User: A tyrosine sits where the last strand of this cyanobacterial single-stranded DNA-binding protein gives way to its tail. How does a nanobody meet that part of the target? These are the sequences, each numbered sequentially, without antibody numbering.

Target: MTWATVTVCGYVAAKPTIRHFERGTVLCSFPVYVNRRKTEGDEVPPLKFQVEIWGNQAETAMNLLDKGARTTVTGRLDEDHYTDKEGQPATALKIRFAEVLDYGVKPAEEPAPASA

Starting nanobody: QVQLVESGGGVVQPGRSLRLSCAASGSLSSFNLIGWYRQAPGKQRELVASIVTRNGRLNYADSVKGRFTISRDNSKNTMYLQMNSLKPEDTAVYYCYALLLVRRALGGFDDYDYWGQGTQVTVSS

In silico complex, binder last:
Amino acid sequence: MTWATVTVCGYVAAKPTIRHFERGTVLCSFPVYVNRRKTEGDEVPPLKFQVEIWGNQAETAMNLLDKGARTTVTGRLDEDHYTDKEGQPATALKIRFAEVLDYGVKPAEEPAPASA
Amino acid sequence: QVQLVESGGGVVQPGRSLRLSCAASGSLSSFNLIGWYRQAPGKQRELVASIVTRNGRLNYADSVKGRFTISRDNSKNTMYLQMNSLKPEDTAVYYCYALLLVRRALGGFDDYDYWGQGTQVTVSS
């Protein structure tokens, strides 16, 4: 058995969506853009990952993240292959079973210094 | 332990207003997010409105935007939901909600959810 994991820090590119399933399972999904370093003279498009978060953290992510939020997520790297509207092959990078490592806000567990 | 207690529910005619209150036994400022959920009979629980406590960002369900307003009064440790222009579709049990994130030693968070007992809002013609 083989697998890959990925951790990315990027910006939420669209408002997260949430889907409820039988037995109470919940899925939150959102795209994250990771800007790439410029090569000499050229702009390159950002990497785009579709993040999938299940369970209790799905509702948390839906509530705390919004378009433009900076976040760090980790999970199983995967790739979906599909045919686009023009009939051409296309791919989407996915981060499955993801967990948020940083929401870009401080936890409220105690009044901690904002910067130390 | 944190306790959340809702009040202000009732039976009203369409087009009328209600104001829900949620009193907390602990500081509302200690949570990462506070808000209101609702659940209508036979439907999934849904978020109505929330406040991200650190920066004050407000979130609303599309179905209530422009009609409902969430607010808080830190001096009274109370959160409010002002519900205007009520519709029969707003009929539900409304729950006060708070979220606490506790950082794990090896990274990431444990999520702790706190719920009130719920207060019934019925909008009937």
């Amino acid at each position: 058995m083989t697998w890959a994991t990925v951790t990315v820090c990027g910006y939420v590119a669209a408002k997260p969506t949430i889907r409820h399933f039988e037995r109470g399972t919940v899925l939150c999904s959102f795209p994250v853009y990771v800007n790439r370093r410029k090569t000499e003279g050229d702009e390159v498009p950002p990497l785009k990952f579709q993040v999938e978060i299940w369970g209790n953290q799905a509702e948390t992510a839906m509530n705390l993240l919004d378009k433009g939020a900076r976040t760090t997520v980790t999970g199983r790297l995967d790739e979906d292959h599909y045919t686009d509207k023009e009939g051409q092959p296309a791919t989407a990078l996915k981060i499955r079973f993801a967990e948020v490592l940083d929401y870009g806000v401080k936890p409220a567990e105690e009044p901690a210094p904002a910067s130390a | 332990q944190v306790q959340l207690v809702e009040s202000g529910g009732g039976v009203v005619q369409p087009g009328r207003s209600l104001r829900l209150s949620c009193a907390a036994s602990g500081s509302l400022s200690s949570f990462n997010l506070i808000g209101w959920y609702r659940q209508a009979p036979g439907k999934q629980r849904e978020l109505v409105a929330s406040i991200v406590t650190r920066n004050g960002r407000l979130n609303y369900a599309d179905s209530v935007k422009g009609r409902f307003t969430i607010s808080r009064d830190n001096s009274k440790n109370t959160m409010y939901l002002q519900m205007n222009s009520l519709k029969p579709e707003d009929t539900a049990v409304y729950y006060c909600y708070a979220l606490l994130l506790v950082r794990r030693a090896l990274g990431g968070f444990d999520d702790y959810d706190y719920w009130g007992q719920g207060t019934q809002v019925t909008v009937s013609s």

Model: That tyrosine is the target's Y103, and the binder's L101 and F109, both in CDR3, rest against it. Nearby, the binder's L33, V52 and L99 cover a target helix around L64. All structures and binding effects here come from calculation, not experiment.

User: What does the binder mutation R103→G do in CDR3?

Model: Predicted affinity decreases. The arginine only grazes the target's L101, yet with glycine the complex cannot be placed reliably. So faint a contact does not explain the loss, and the starting design remains the current lead.

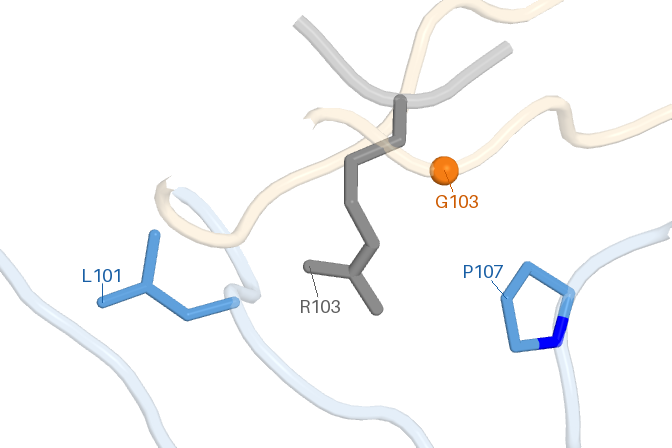
R103→G near the target's L101 and P107, with the old side chain gray, the new one orange and target residues blue. The close-ups each come from a single predicted structure, whose polar contacts are dashed; some don't hold up in repeat predictions, and the text doesn't count them.

User: And R103→D?

Model: This is a predicted loss too, again without a dependable binding pose. Glycine and aspartate both give up arginine's reach and positive charge, which may matter near the target's glutamate-bearing tail.

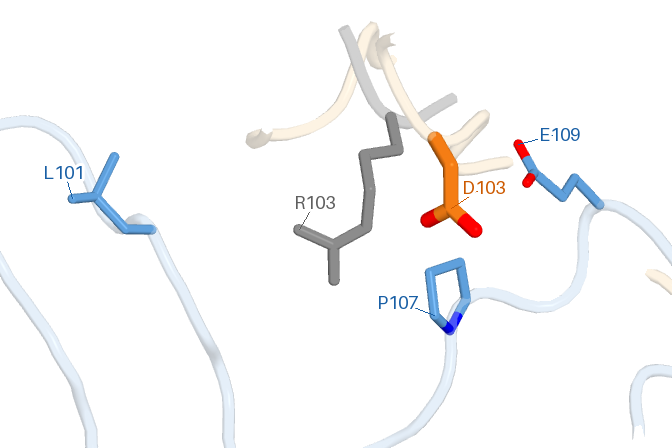
R103→D laid onto the earlier pose, beside the target's L101, P107 and E109.

User: What about R57→E in CDR2?

Model: Predicted affinity is lower. The binder's R57 forms a salt bridge with the target's D66 and a hydrogen bond to the backbone of its L64. Glutamate would probably repel D66 and cannot donate that bond. The candidate finds no trustworthy pose.

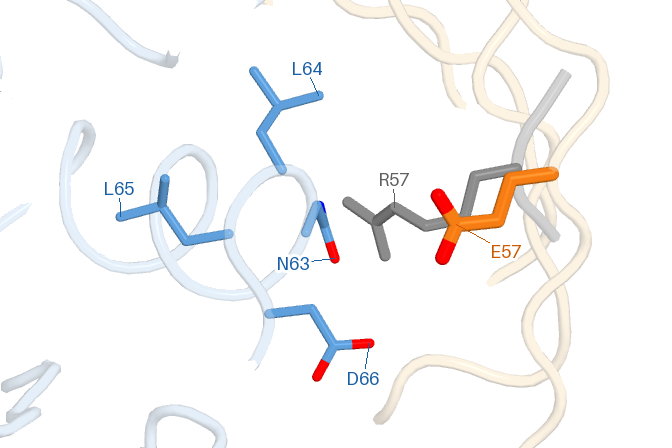
R57→E beside the target's N63, L64, L65 and D66.

User: How does D113→K in CDR3 fare?

Model: It brings a large predicted gain. The aspartate has no lasting contact with the target. Lysine lies along the target's N56, hydrogen-bonds to its side chain and backbone, and forms a salt bridge with its E59. The binder's R103 also gains a hydrogen bond to the backbone of the target's L101. A long, positive side chain seems well matched to this acidic, polar stretch of helix, and this candidate becomes the current lead.

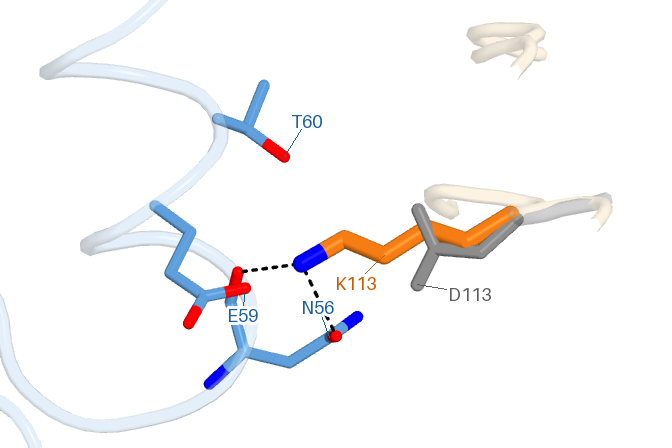
D113→K with the target's N56, E59 and T60, the old binder laid onto the new pose.

User: What happens with L99→P in CDR3?

Model: Predicted affinity decreases sharply. Leucine covers both T60 and L64 on the target's helix, while proline keeps only T60. The binder's K113 loses a hydrogen bond to the target's N56, and the binder's R57 comes near the target's like-charged K15. Proline probably leaves a nonpolar gap and may distort the base of the loop.

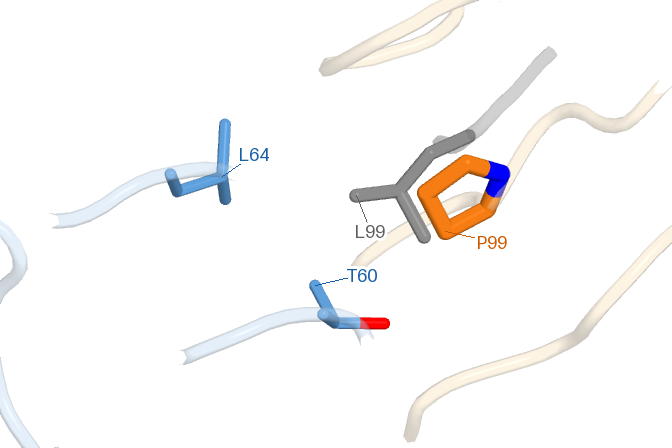
L99→P against the target's T60 and L64.

User: And L101→M, in the same loop?

Model: The result is a predicted loss. Methionine keeps leucine's contact with the target's Y103 and reaches its L64 too, but the pose shifts and the binder's R54 loses a hydrogen bond to the Y103 backbone. Leucine's branched shape may fit better than a flexible chain.

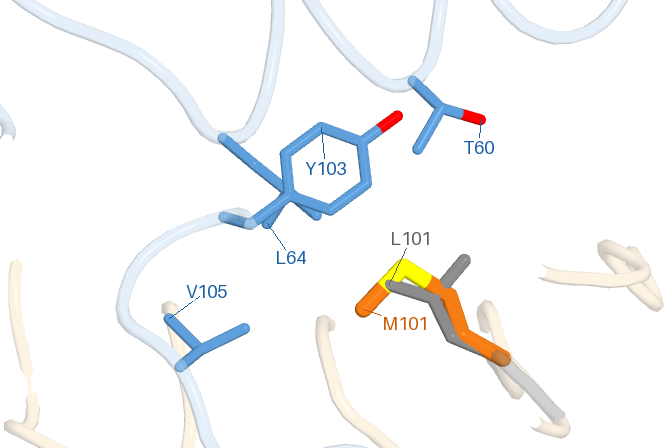
L101→M among the target's T60, L64, Y103 and V105, the old binder laid onto the new pose.

User: What does G108→R do in CDR3?

Model: Predicted affinity is lower. Glycine skims the target's strand from E99 to L101, whereas arginine leans on E99 and forms a salt bridge with it. The binder moves, however, so its V52 leaves the target's L64 and its R54 loses the bond to the target's Y103 backbone. The added bulk may cost more than the charge pair earns.

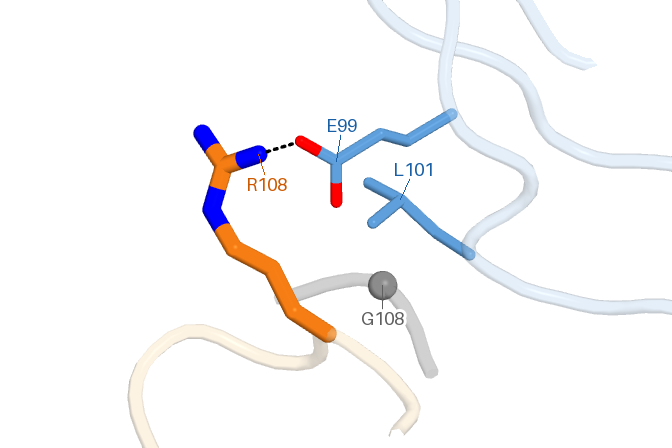
G108→R beside the target's E99 and L101, the old binder laid onto the new pose.

User: How about its neighbor, F109→I?

Model: Predicted affinity increases. Isoleucine keeps the backbone hydrogen bond to the target's Q57 and the contact with its Y103, and adds the target's L101 and P107. The pose shifts, and the binder's V2 now touches the target's P113 and pairs backbone to backbone with A114 and A116 in the tail. The binder's V52, R54 and R103 lose contacts with the target's L64, Y103 and L101, respectively. The smaller, branched side chain may nestle better here, though the tail pairing could also contribute. The current lead now carries K113 and I109.

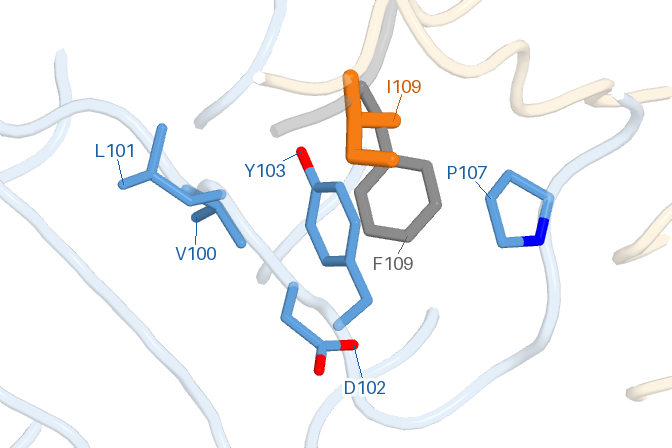
F109→I among the target's V100, L101, D102, Y103 and P107, the old binder laid onto the new pose.

User: What comes of L100→R in CDR3?

Model: It gives a predicted loss. Leucine rests on the target's A112, but arginine merely brushes its A108. The binder's V2 also loses its backbone pairing with the tail, and its Q3 leaves the target's A116. A nonpolar side chain seems better at holding this alanine- and proline-rich segment.

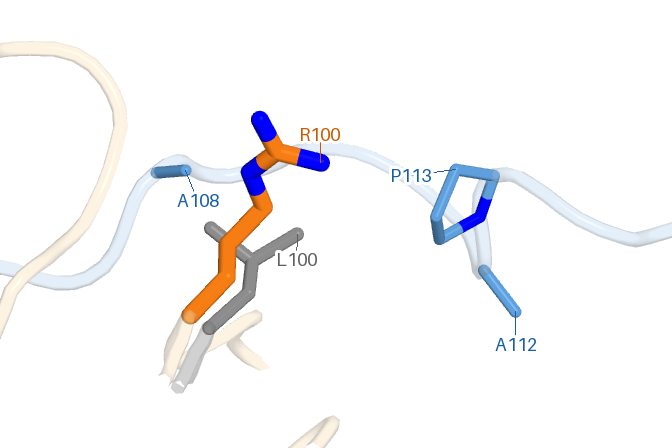
L100→R near the target's A108, A112 and P113.

User: And R54→D in CDR2?

Model: Predicted affinity is higher. In the current lead, the arginine makes only glancing contact with the target's K106, while aspartate settles against the target's V105. Removing a positive charge near that lysine plausibly helps, although no salt bridge appears. D54 joins K113 and I109 in the current lead.

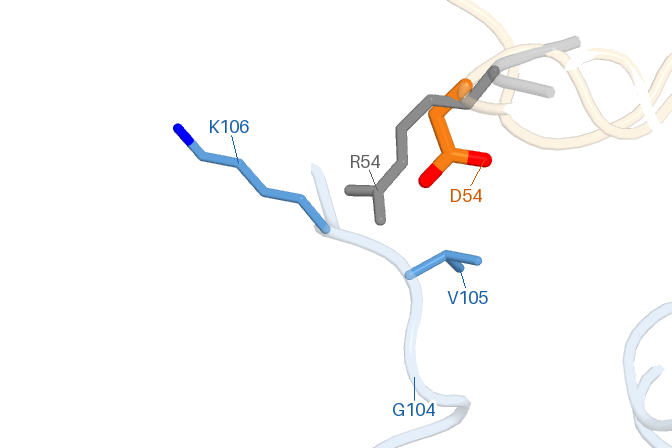
R54→D beside the target's G104, V105 and K106.

User: What does D111→H do in CDR3?

Model: Predicted affinity decreases. Aspartate hydrogen-bonds to the target's N56 and T60. Histidine keeps the T60 bond and presses against the target's Q57 and Y103, but gives up N56. The binder's Q1 and V2 also lose contacts with the tail. The ring may be too bulky for this spot.

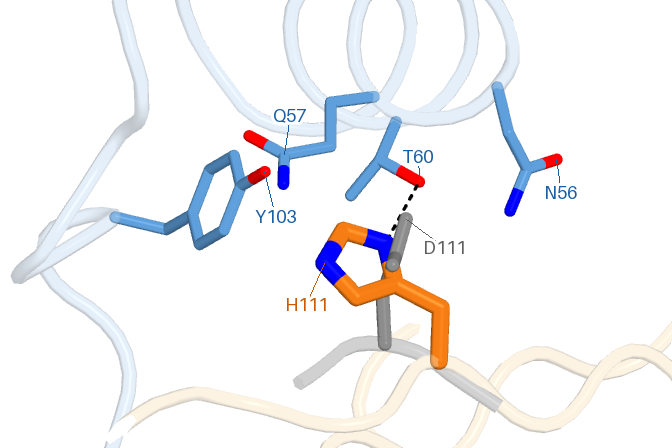
D111→H among the target's N56, Q57, T60 and Y103.

User: How does A105→P in CDR3 compare?

Model: Predicted affinity is essentially unchanged. Neither residue stays in touch with the target, and the loop appears to tolerate proline here. The current lead keeps alanine.

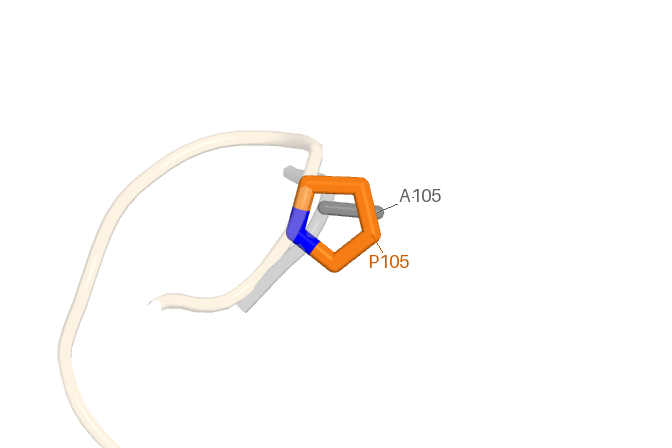
A105→P, with no target residue close enough to be drawn.

User: What about S30→N in CDR1?

Model: There is no clear predicted gain or loss. Serine and asparagine both lack a stable partner on the target, so this polar swap probably has little to act on. Serine stays.

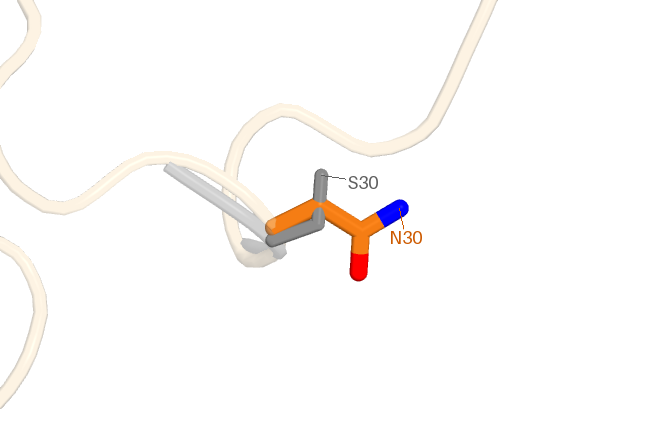
S30→N, with no target residue near enough to show.

User: And D111→Y in CDR3?

Model: That is a large predicted loss. Tyrosine hydrogen-bonds to the target's Q57 and Y103, but both of aspartate's bonds, to the target's N56 and T60, disappear. Contacts gained elsewhere, including with the target's E110, do not make up for this and a looser hold on the tail by the binder's Q1 and V2. Together with histidine, this suggests the position suits a small hydrogen-bond acceptor better than a ring.

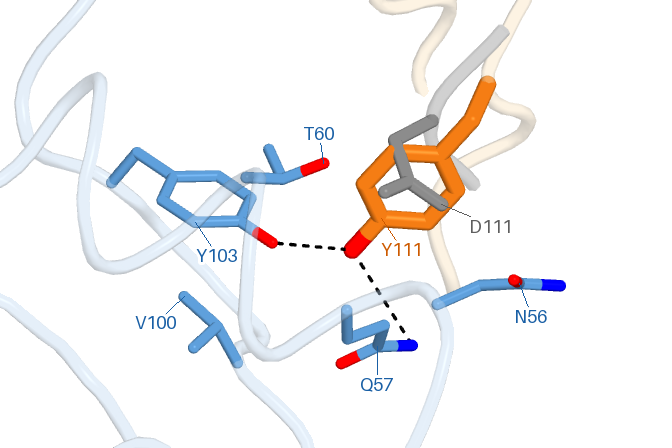
D111→Y among the target's N56, Q57, T60, V100 and Y103.

User: What happens with L101→S in CDR3?

Model: Predicted affinity is much lower. In the current lead, this leucine sits among the target's L64, Y103 and P107. Serine keeps the backbone bond to the target's A108 but loses all that side-chain contact, and the binder's Q1 and V2 lose tail contacts. Serine is probably too small and polar, and the methionine result suggests that shape matters as well.

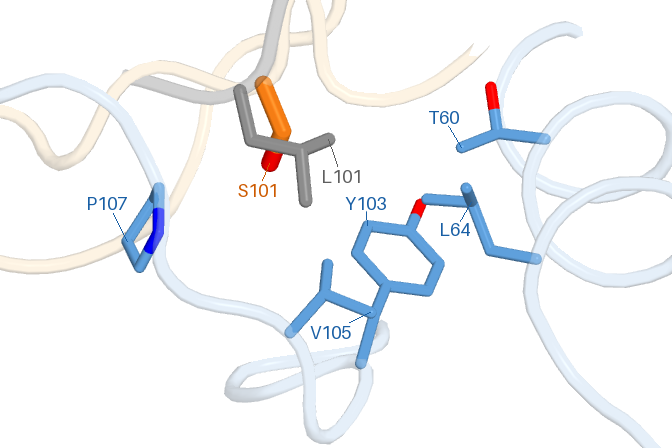
L101→S among the target's T60, L64, Y103, V105 and P107.

User: Which design comes out best overall?

Model: The one with D113→K, F109→I and R54→D. Its predicted affinity is far higher than the starting design's, and its interface is modelled with confidence.

Final nanobody: QVQLVESGGGVVQPGRSLRLSCAASGSLSSFNLIGWYRQAPGKQRELVASIVTDNGRLNYADSVKGRFTISRDNSKNTMYLQMNSLKPEDTAVYYCYALLLVRRALGGIDDYKYWGQGTQVTVSS

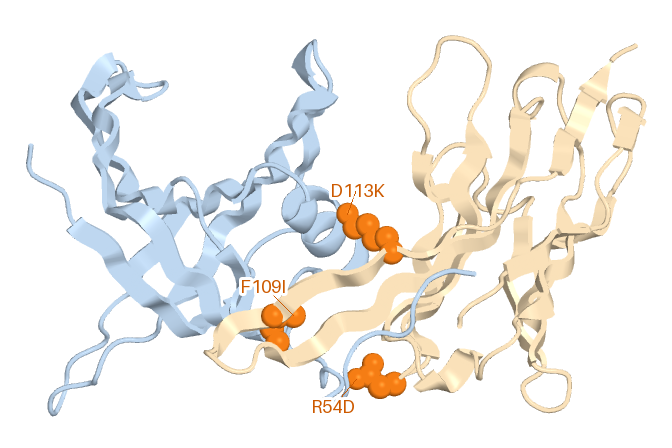
The final complex, with the target pale blue, the binder pale orange and the side chains that differ from the start as orange spheres.

User: So what does this target want from a binder?

Model: The predictions favor a core of branched, nonpolar binder residues: L99 on the target's T60 and L64, L101 among its L64, Y103 and P107, and I109 against its L101, Y103 and P107. The binder's L100 and the backbone of its V2 hold the target's tail.

Around that core, they favor matched charges and hydrogen bonds. The binder's K113 meets the target's N56 and E59, R57 meets the target's D66, and the compact D111 bonds to the target's N56 and T60. Arginine is preferred at binder position 103, where it pairs with the target's E109 in the final design, and aspartate at 54, near the target's V105 and K106.

The changes to avoid in the binder are proline at 99, serine or methionine at 101, arginine at 100 or 108, rings at 111, and loss of the positive side chains at 57 and 103. An added contact is no guarantee of a predicted gain when it disturbs the rest of the interface.